Editing a minibinder against a bacterial RelE family toxin

The target is the RelE family toxin component of a bacterial toxin-antitoxin system.

Target sequence: MAPSAILFPLRPSSPKTLPVYKTKPFTRFAKKARIADADLWRAAQQVNQGLMDADLGGGVIKQRIARAGEGKSGGSRTIILFRKNNRAVYVYGFEKKDLANIKPDELEAFRELAEVILGYTSAEIAKRVKDGALFEVEEPEE

Starting binder sequence: QDLSGYSALFRLVYYLRLYIENGDISDEEYAAEEAEYRRQIRAERRRERREARRARGEPPGEDDEDD

Structure prediction before any mutation:
């Protein structure tokens, strides 16, 4: 009996995709800004691969997202609450021209939110999706 | 809760946290905070543009619109 067979079937392949969510208020922003789920999905996977525009610490990422039909330079900025191989959650968005420095107390508020949301179990996430506080960002089809 | 000493963005994140954690804040309550945040951002941008024009020696212009 070979023990090597036990190791292979019991180990998942390396994660290829990260679960991605958006808050209800962010969903309204994305609709108004004409940002498709496909763009949100891809940007979150890039963040998971270490391609971050700005890592603000504590799981808080500031990331550019292009609008449908626009290049990256003309797109929106977003705040993503992220932990590698856990999840990404879009919580806030603004236009590039409205960019201001996030103040220290504002950043700490985002970090506290990150601790809460990124600390949720799968059941706690599922509850918030069922209740409409969070929405899944759908992976694009090929 | 008296949040008058906090920035508009801080207050918005605070209410988002309550909404997600507890479900205590209704859509209408969150939307009211979002509207106040947008008003304050609009005013802040208008002030910044006036200051930039003044630094360049230009006359005051119309307020810019939100996108």

The structures here are computed, and every effect on binding comes from a calculated assessment of the interface rather than an experiment.

The first design carries E65L, in the binder's C-terminal tail, and comes out level with the start in the prediction. Neither glutamate nor leucine keeps hold of the target, so the new hydrophobic side chain has nothing to bury against. A salt bridge appears between binder E34 and target R28, without evident benefit. The starting sequence remains the current lead.

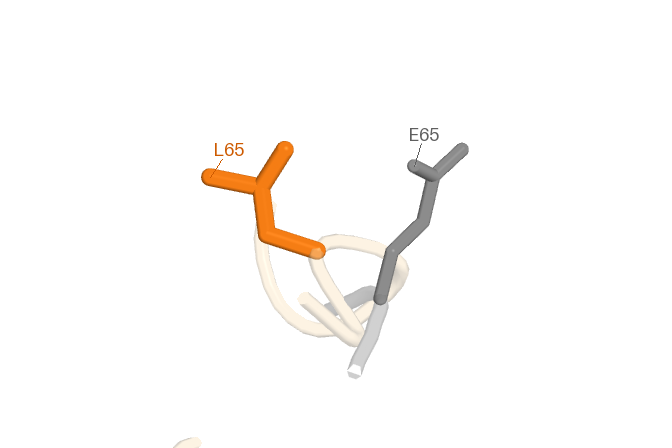
E65L, with the old binder laid onto the new pose, the old side chain gray and the new one orange; target residues, blue in the close-ups, are too distant to appear here. In every panel, a dashed line is a polar contact in that particular model; the text goes by what most predictions agree on, which may be fewer bonds.

L9Y, in the binder's first helix, puts the design far behind in the prediction. The leucine rests against target E106 and F110, whereas the tyrosine version cannot be placed on the target with confidence. A larger, rigid ring with a polar tip probably does not fit this spot. Leucine stays.

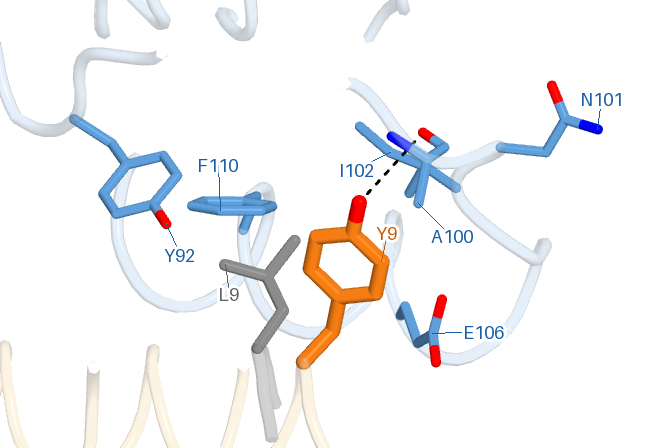
L9Y among target Y92, A100, N101, I102, E106 and F110.

With R45A, in the second helix, the design comes out ahead in the prediction. The arginine only grazes target K97 and D98, and the alanine only grazes target L99. The gains are elsewhere: binder R38 packs against target Y92 and hydrogen-bonds to it, and binder Y19 reaches target A133, although binder L16 leaves target T23. Removing a long positive side chain near a target lysine may let the helix settle more comfortably. This design becomes the current lead.

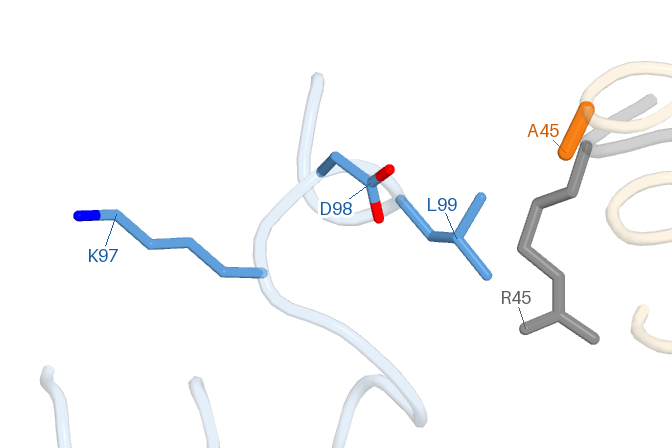
R45A beside target K97, D98 and L99.

Q40E adds a negative charge to the second helix, and the prediction places it behind the current lead. Neither side chain has a lasting partner on the target, so direct contacts do not explain the result. Farther off, packing is lost between binder Y19 and target A133 and between binder D27 and target K24. The edit is dropped.

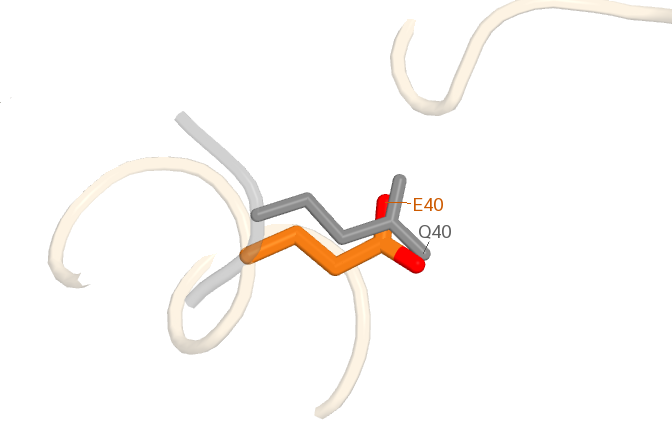
Q40E, with no target residue near enough to draw.

The tail edit E65L, now made alongside R45A, leaves the prediction essentially unchanged. Position 65 again forms no persistent contact, whether acidic or hydrophobic, and the current lead keeps its glutamate.

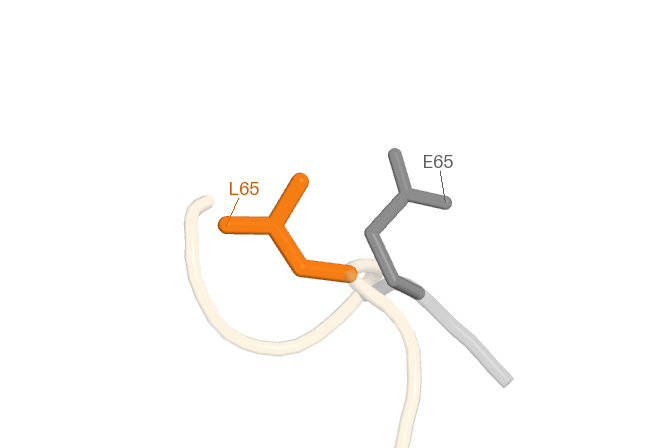
E65L, with no target residue within drawing range.

L9Y on the R45A background comes out far behind in the prediction. In the current lead, this leucine nestles among target Y92, F94, E106 and F110, a largely aromatic patch well suited to a branched aliphatic side chain. Tyrosine again leaves no reliable bound model, which strengthens the suspicion that it crowds the site. It is not kept.

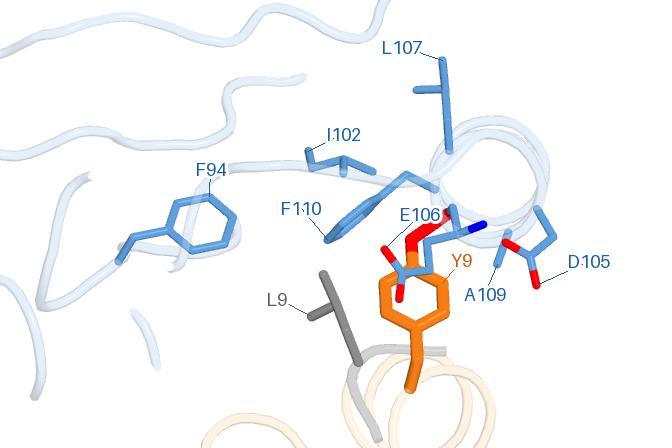
L9Y with target F94, I102, D105, E106, L107, A109 and F110.

I20Y, near the end of the first helix, falls far behind the current lead in the prediction. The isoleucine lies against target T23, I117 and Y120 and makes a backbone hydrogen bond with target R128. With tyrosine, the binder's placement is too uncertain to read new contacts from it. The extra bulk plausibly keeps this end of the helix from seating, and isoleucine is retained.

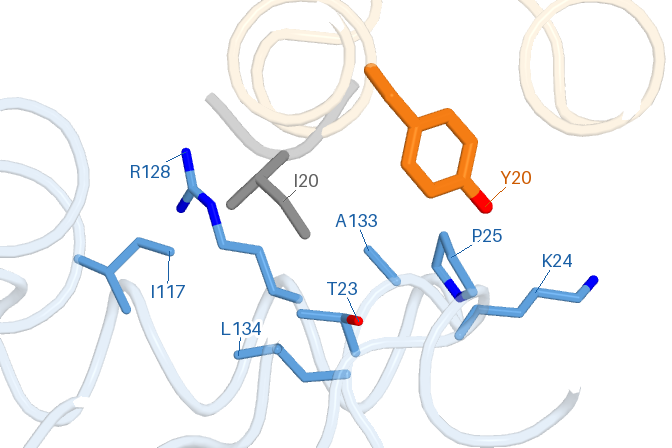
I20Y laid onto the earlier design's pose, with target T23, K24, P25, I117, R128, A133 and L134.

R42A shortens a side chain on the second helix, and the design comes out behind in the prediction. The arginine forms a salt bridge with target E95, while alanine holds no contact. Binder L9, Y19 and D27 also lose packing against target Y92, A133 and K24, respectively, though binder L16 gains target P25 and binder I41 gains target D98. Position 42 seems to need enough side chain to reach the target, so the arginine stays.

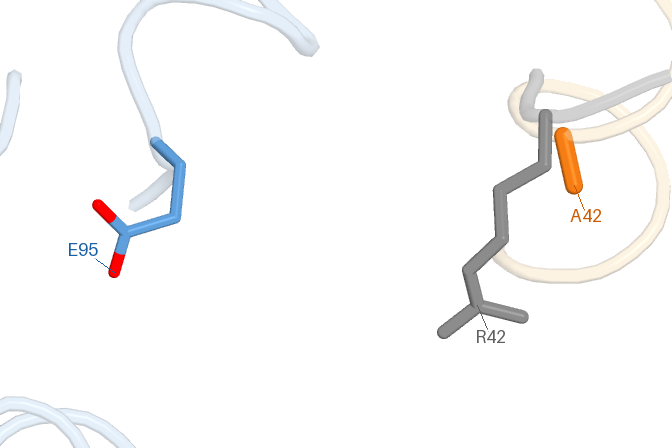
R42A next to target E95.

For N22H, at the end of the first helix, the prediction puts the design behind the current lead. Asparagine just brushes target R128, and histidine has no stable contact at all. Binder R17 even gains a salt bridge with target E112, so the contacts offer little explanation for the setback. Asparagine is kept.

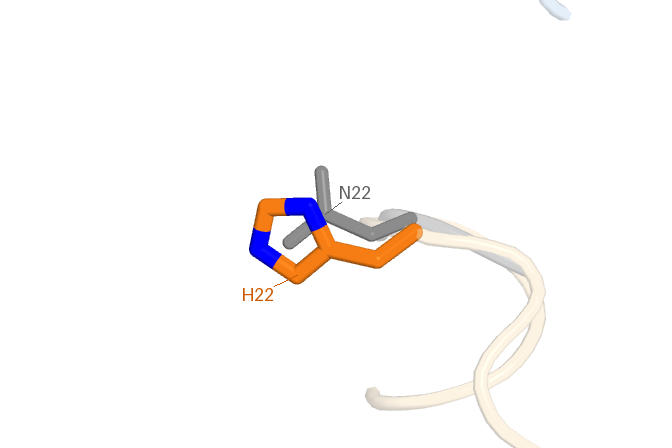
N22H, with no target residue close enough to show.

The first-helix edit L16A lands far behind in the prediction. Leucine packs against the hydrophobic target residues V91 and L113, but alanine scarcely reaches even L113, probably leaving a hollow in the interface. Losses spread across both helices: binder Y19 leaves target A133, binder I41 leaves target L99, and the salt bridge from binder R42 to target E95 disappears. The current lead keeps L16.

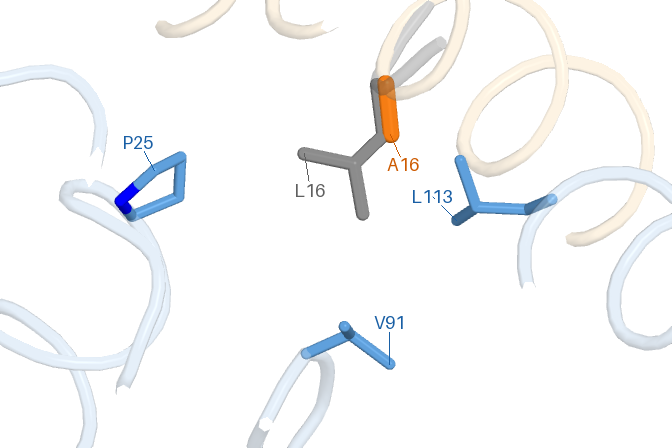
L16A facing target P25, V91 and L113.

Y37L, on the second helix, moves the design ahead in the prediction. Tyrosine leans on target Y92, yet leucine makes no sustained contact, so the benefit is probably indirect. Binder L9 now meets target L99, and binder R42 and A45 both pack against target D98. In exchange, binder S7 loses packing with target E106, and binder R38 gives up its hydrogen bond to target Y92 and its packing with target E95. Removing the ring may let the binder settle toward target D98 and L99. The current lead now carries R45A and Y37L.

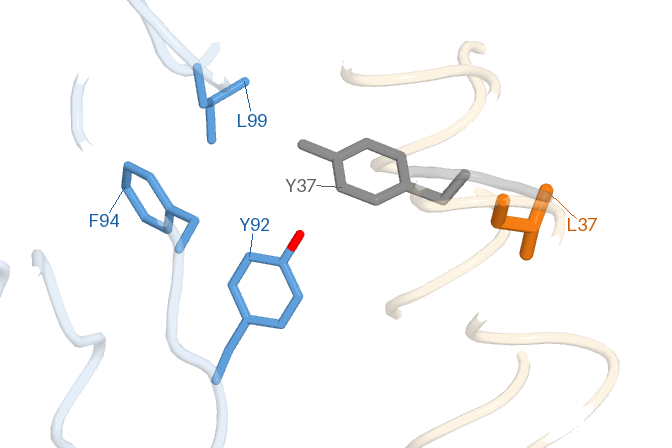
Y37L near target Y92, F94 and L99.

A31Y, earlier in the second helix, comes out about even with the current lead in the prediction. Alanine only skims target R28, while tyrosine lies against both target P25 and R28. Binder D27 meanwhile stops packing against target K24, which may offset the added surface. There appears to be room for a ring, but the edit is not carried forward.

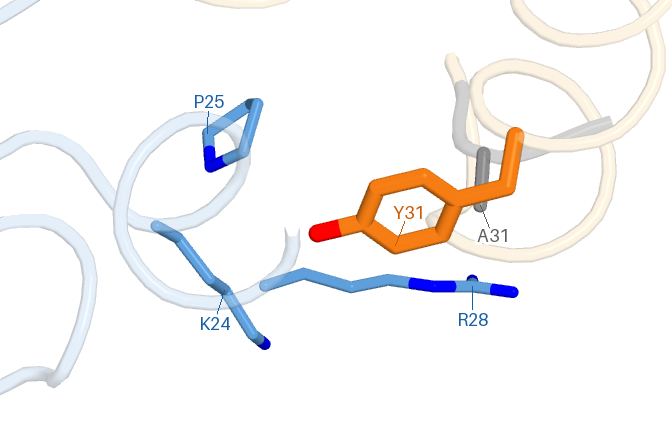
A31Y alongside target K24, P25 and R28.

L9G removes the side chain from this first-helix position, and the design drops behind in the prediction. Leucine contacts target Y92, L99, E106 and F110, whereas glycine retains only a faint touch on E106. Neighbouring binder F10 also loses its packing against target E106. Glycine likely leaves the site empty and may loosen the helix, though it costs less than tyrosine does on the earlier backgrounds. Leucine, between the two in size, remains.

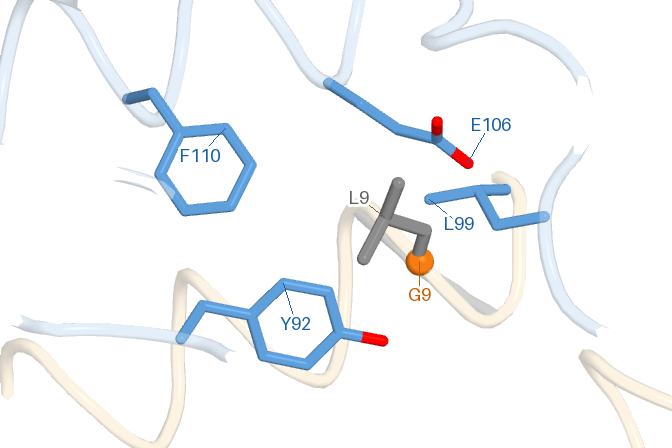
L9G with target Y92, L99, E106 and F110.

R42V, on the second helix, makes no appreciable difference to the prediction. In the current lead, the arginine packs against target D98 and no longer bridges to target E95. Valine preserves that packing, and binder I41 picks up target F94. Unlike alanine on the previous background, valine still reaches the target, suggesting that contact matters more than charge here. The current lead is unchanged.

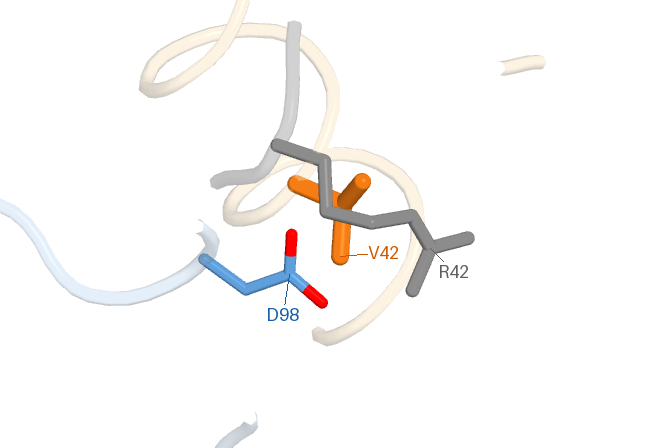
R42V beside target D98.

With R42Q at the same position, the design is level in the prediction. Glutamine also rests against target D98, and binder I20 adds a contact with target L134. Charged, hydrophobic and neutral polar side chains thus all seem able to supply this packing. Arginine is left in place.

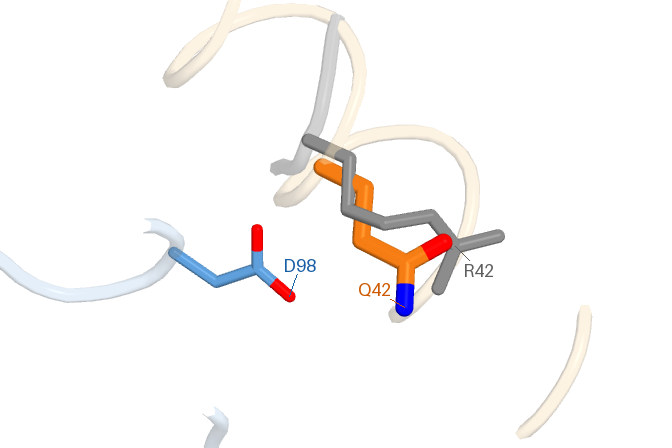
R42Q beside target D98.

I20Y, now combined with R45A and Y37L, comes out far behind in the prediction. Here the isoleucine sits against target I117 and Y120 and retains the backbone hydrogen bond with target R128. Once more, tyrosine yields no trustworthy arrangement of the complex. Seeing this on both backgrounds points to a local limit on size or shape, and the edit is discarded.

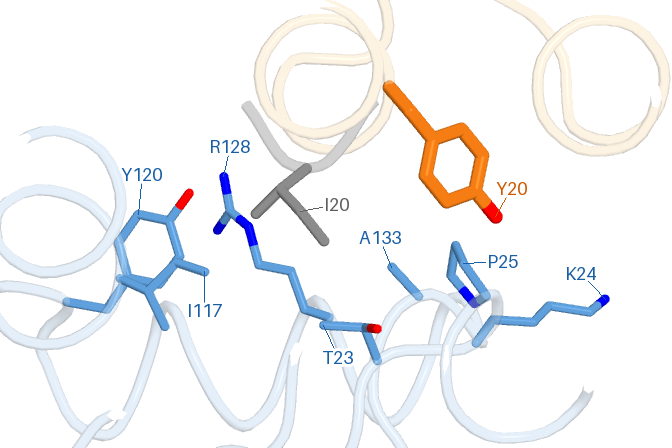
I20Y superposed on the earlier design's pose, with target T23, K24, P25, I117, Y120, R128 and A133.

R38K exchanges one positive side chain for another on the second helix, and the prediction has it roughly tied with the current lead. Lysine keeps the packing against target Y92 but lacks arginine's hydrogen bond to the backbone of target G93. Binder I20, E34 and I41 gain target L134, P25 and F94, respectively, while binder L9 and D27 lose packing with target L99 and K24. The hydrogen bond looks dispensable, or else these shifts compensate for it. R38 stays.

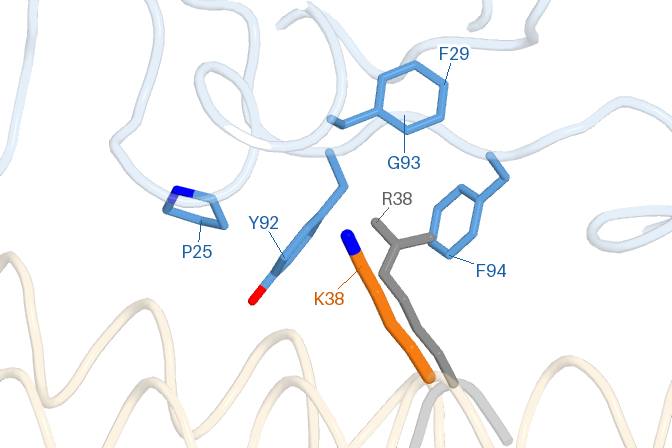
R38K with target P25, F29, Y92, G93 and F94.

Farther along that helix, R49W comes out neither ahead nor behind in the prediction. Arginine lies along target K97 and hydrogen-bonds to its backbone, and tryptophan keeps neither interaction. At the other end of the interface, binder I20 gains target A133 and L134, and binder E21 makes a backbone hydrogen bond with target R128. These changes may balance out, and the edit is not adopted.

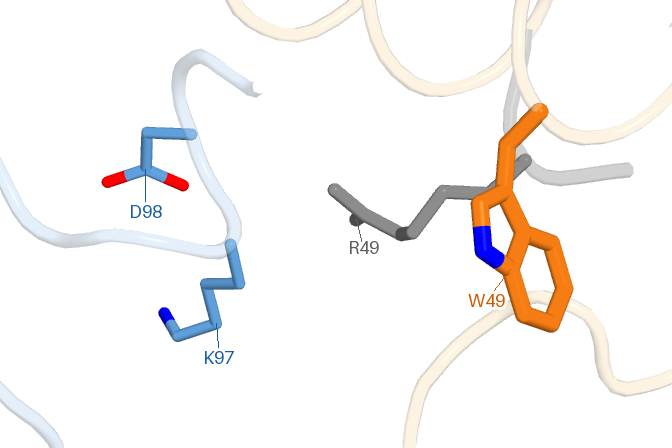
R49W near target K97 and D98.

D27Y, near the start of the second helix, runs even with the current lead in the prediction. Aspartate packs against target K24 and forms salt bridges with target K24 and R28. Tyrosine instead spreads across target K24, P25 and R28 and hydrogen-bonds to that arginine, apparently trading charge pairing for packing of similar value. Elsewhere, binder S7, I20 and E21 gain contacts with target E106, L134 and R128, respectively, and binder L9 loses target L99. Aspartate is retained.

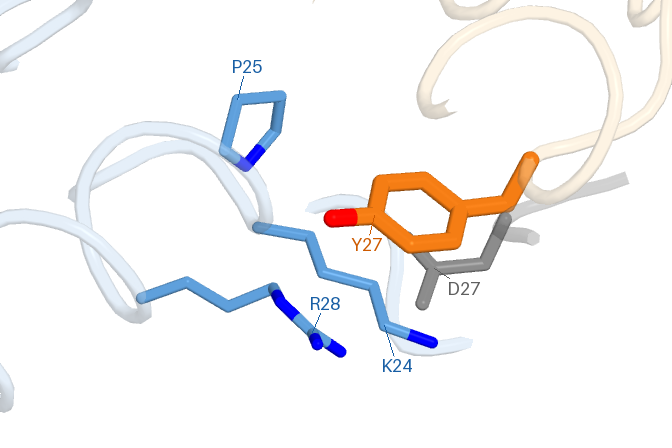
D27Y against target K24, P25 and R28.

The best design overall carries Y37L and R45A. It comes out far ahead of the start in the prediction, and its interface is modelled with confidence.

Final binder sequence: QDLSGYSALFRLVYYLRLYIENGDISDEEYAAEEAELRRQIRAEARRERREARRARGEPPGEDDEDD

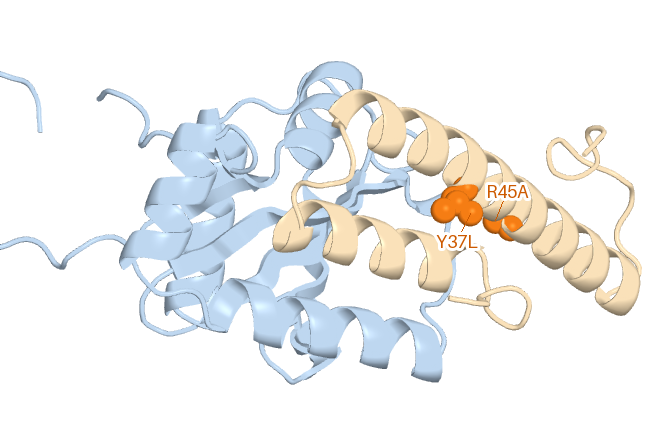
The whole final complex, with the target pale blue, the binder pale orange and the side chains changed by Y37L and R45A as orange spheres.

Against this target, the predictions favor a first helix with a closely fitted hydrophobic face. Binder L9 sits among target Y92, L99, E106 and F110, binder L16 against target V91 and L113, and binder I20 against target I117 and Y120. Medium-sized aliphatic side chains appear to suit all three, and the things to avoid are tyrosine at 9 or 20, glycine at 9 and alanine at 16. Binder F10, L12 and V13 extend this face, flanked by a hydrogen bond from binder S7 to target E106 and a salt bridge from binder R17 to target E112, although no edit tests these positions.

On the binder's second helix, the predictions favor leucine over tyrosine at 37 and alanine over arginine at 45, with a side chain at 42 large enough to reach the target near D98. Arginine or lysine at binder position 38 can cover target Y92, and aspartate or tyrosine at binder position 27 can engage target K24 and R28. Added aromatic bulk at binder positions 31 and 49, or leucine at 65, brings no predicted gain, while Q40E and N22H are best avoided even though those positions make little or no contact with the target.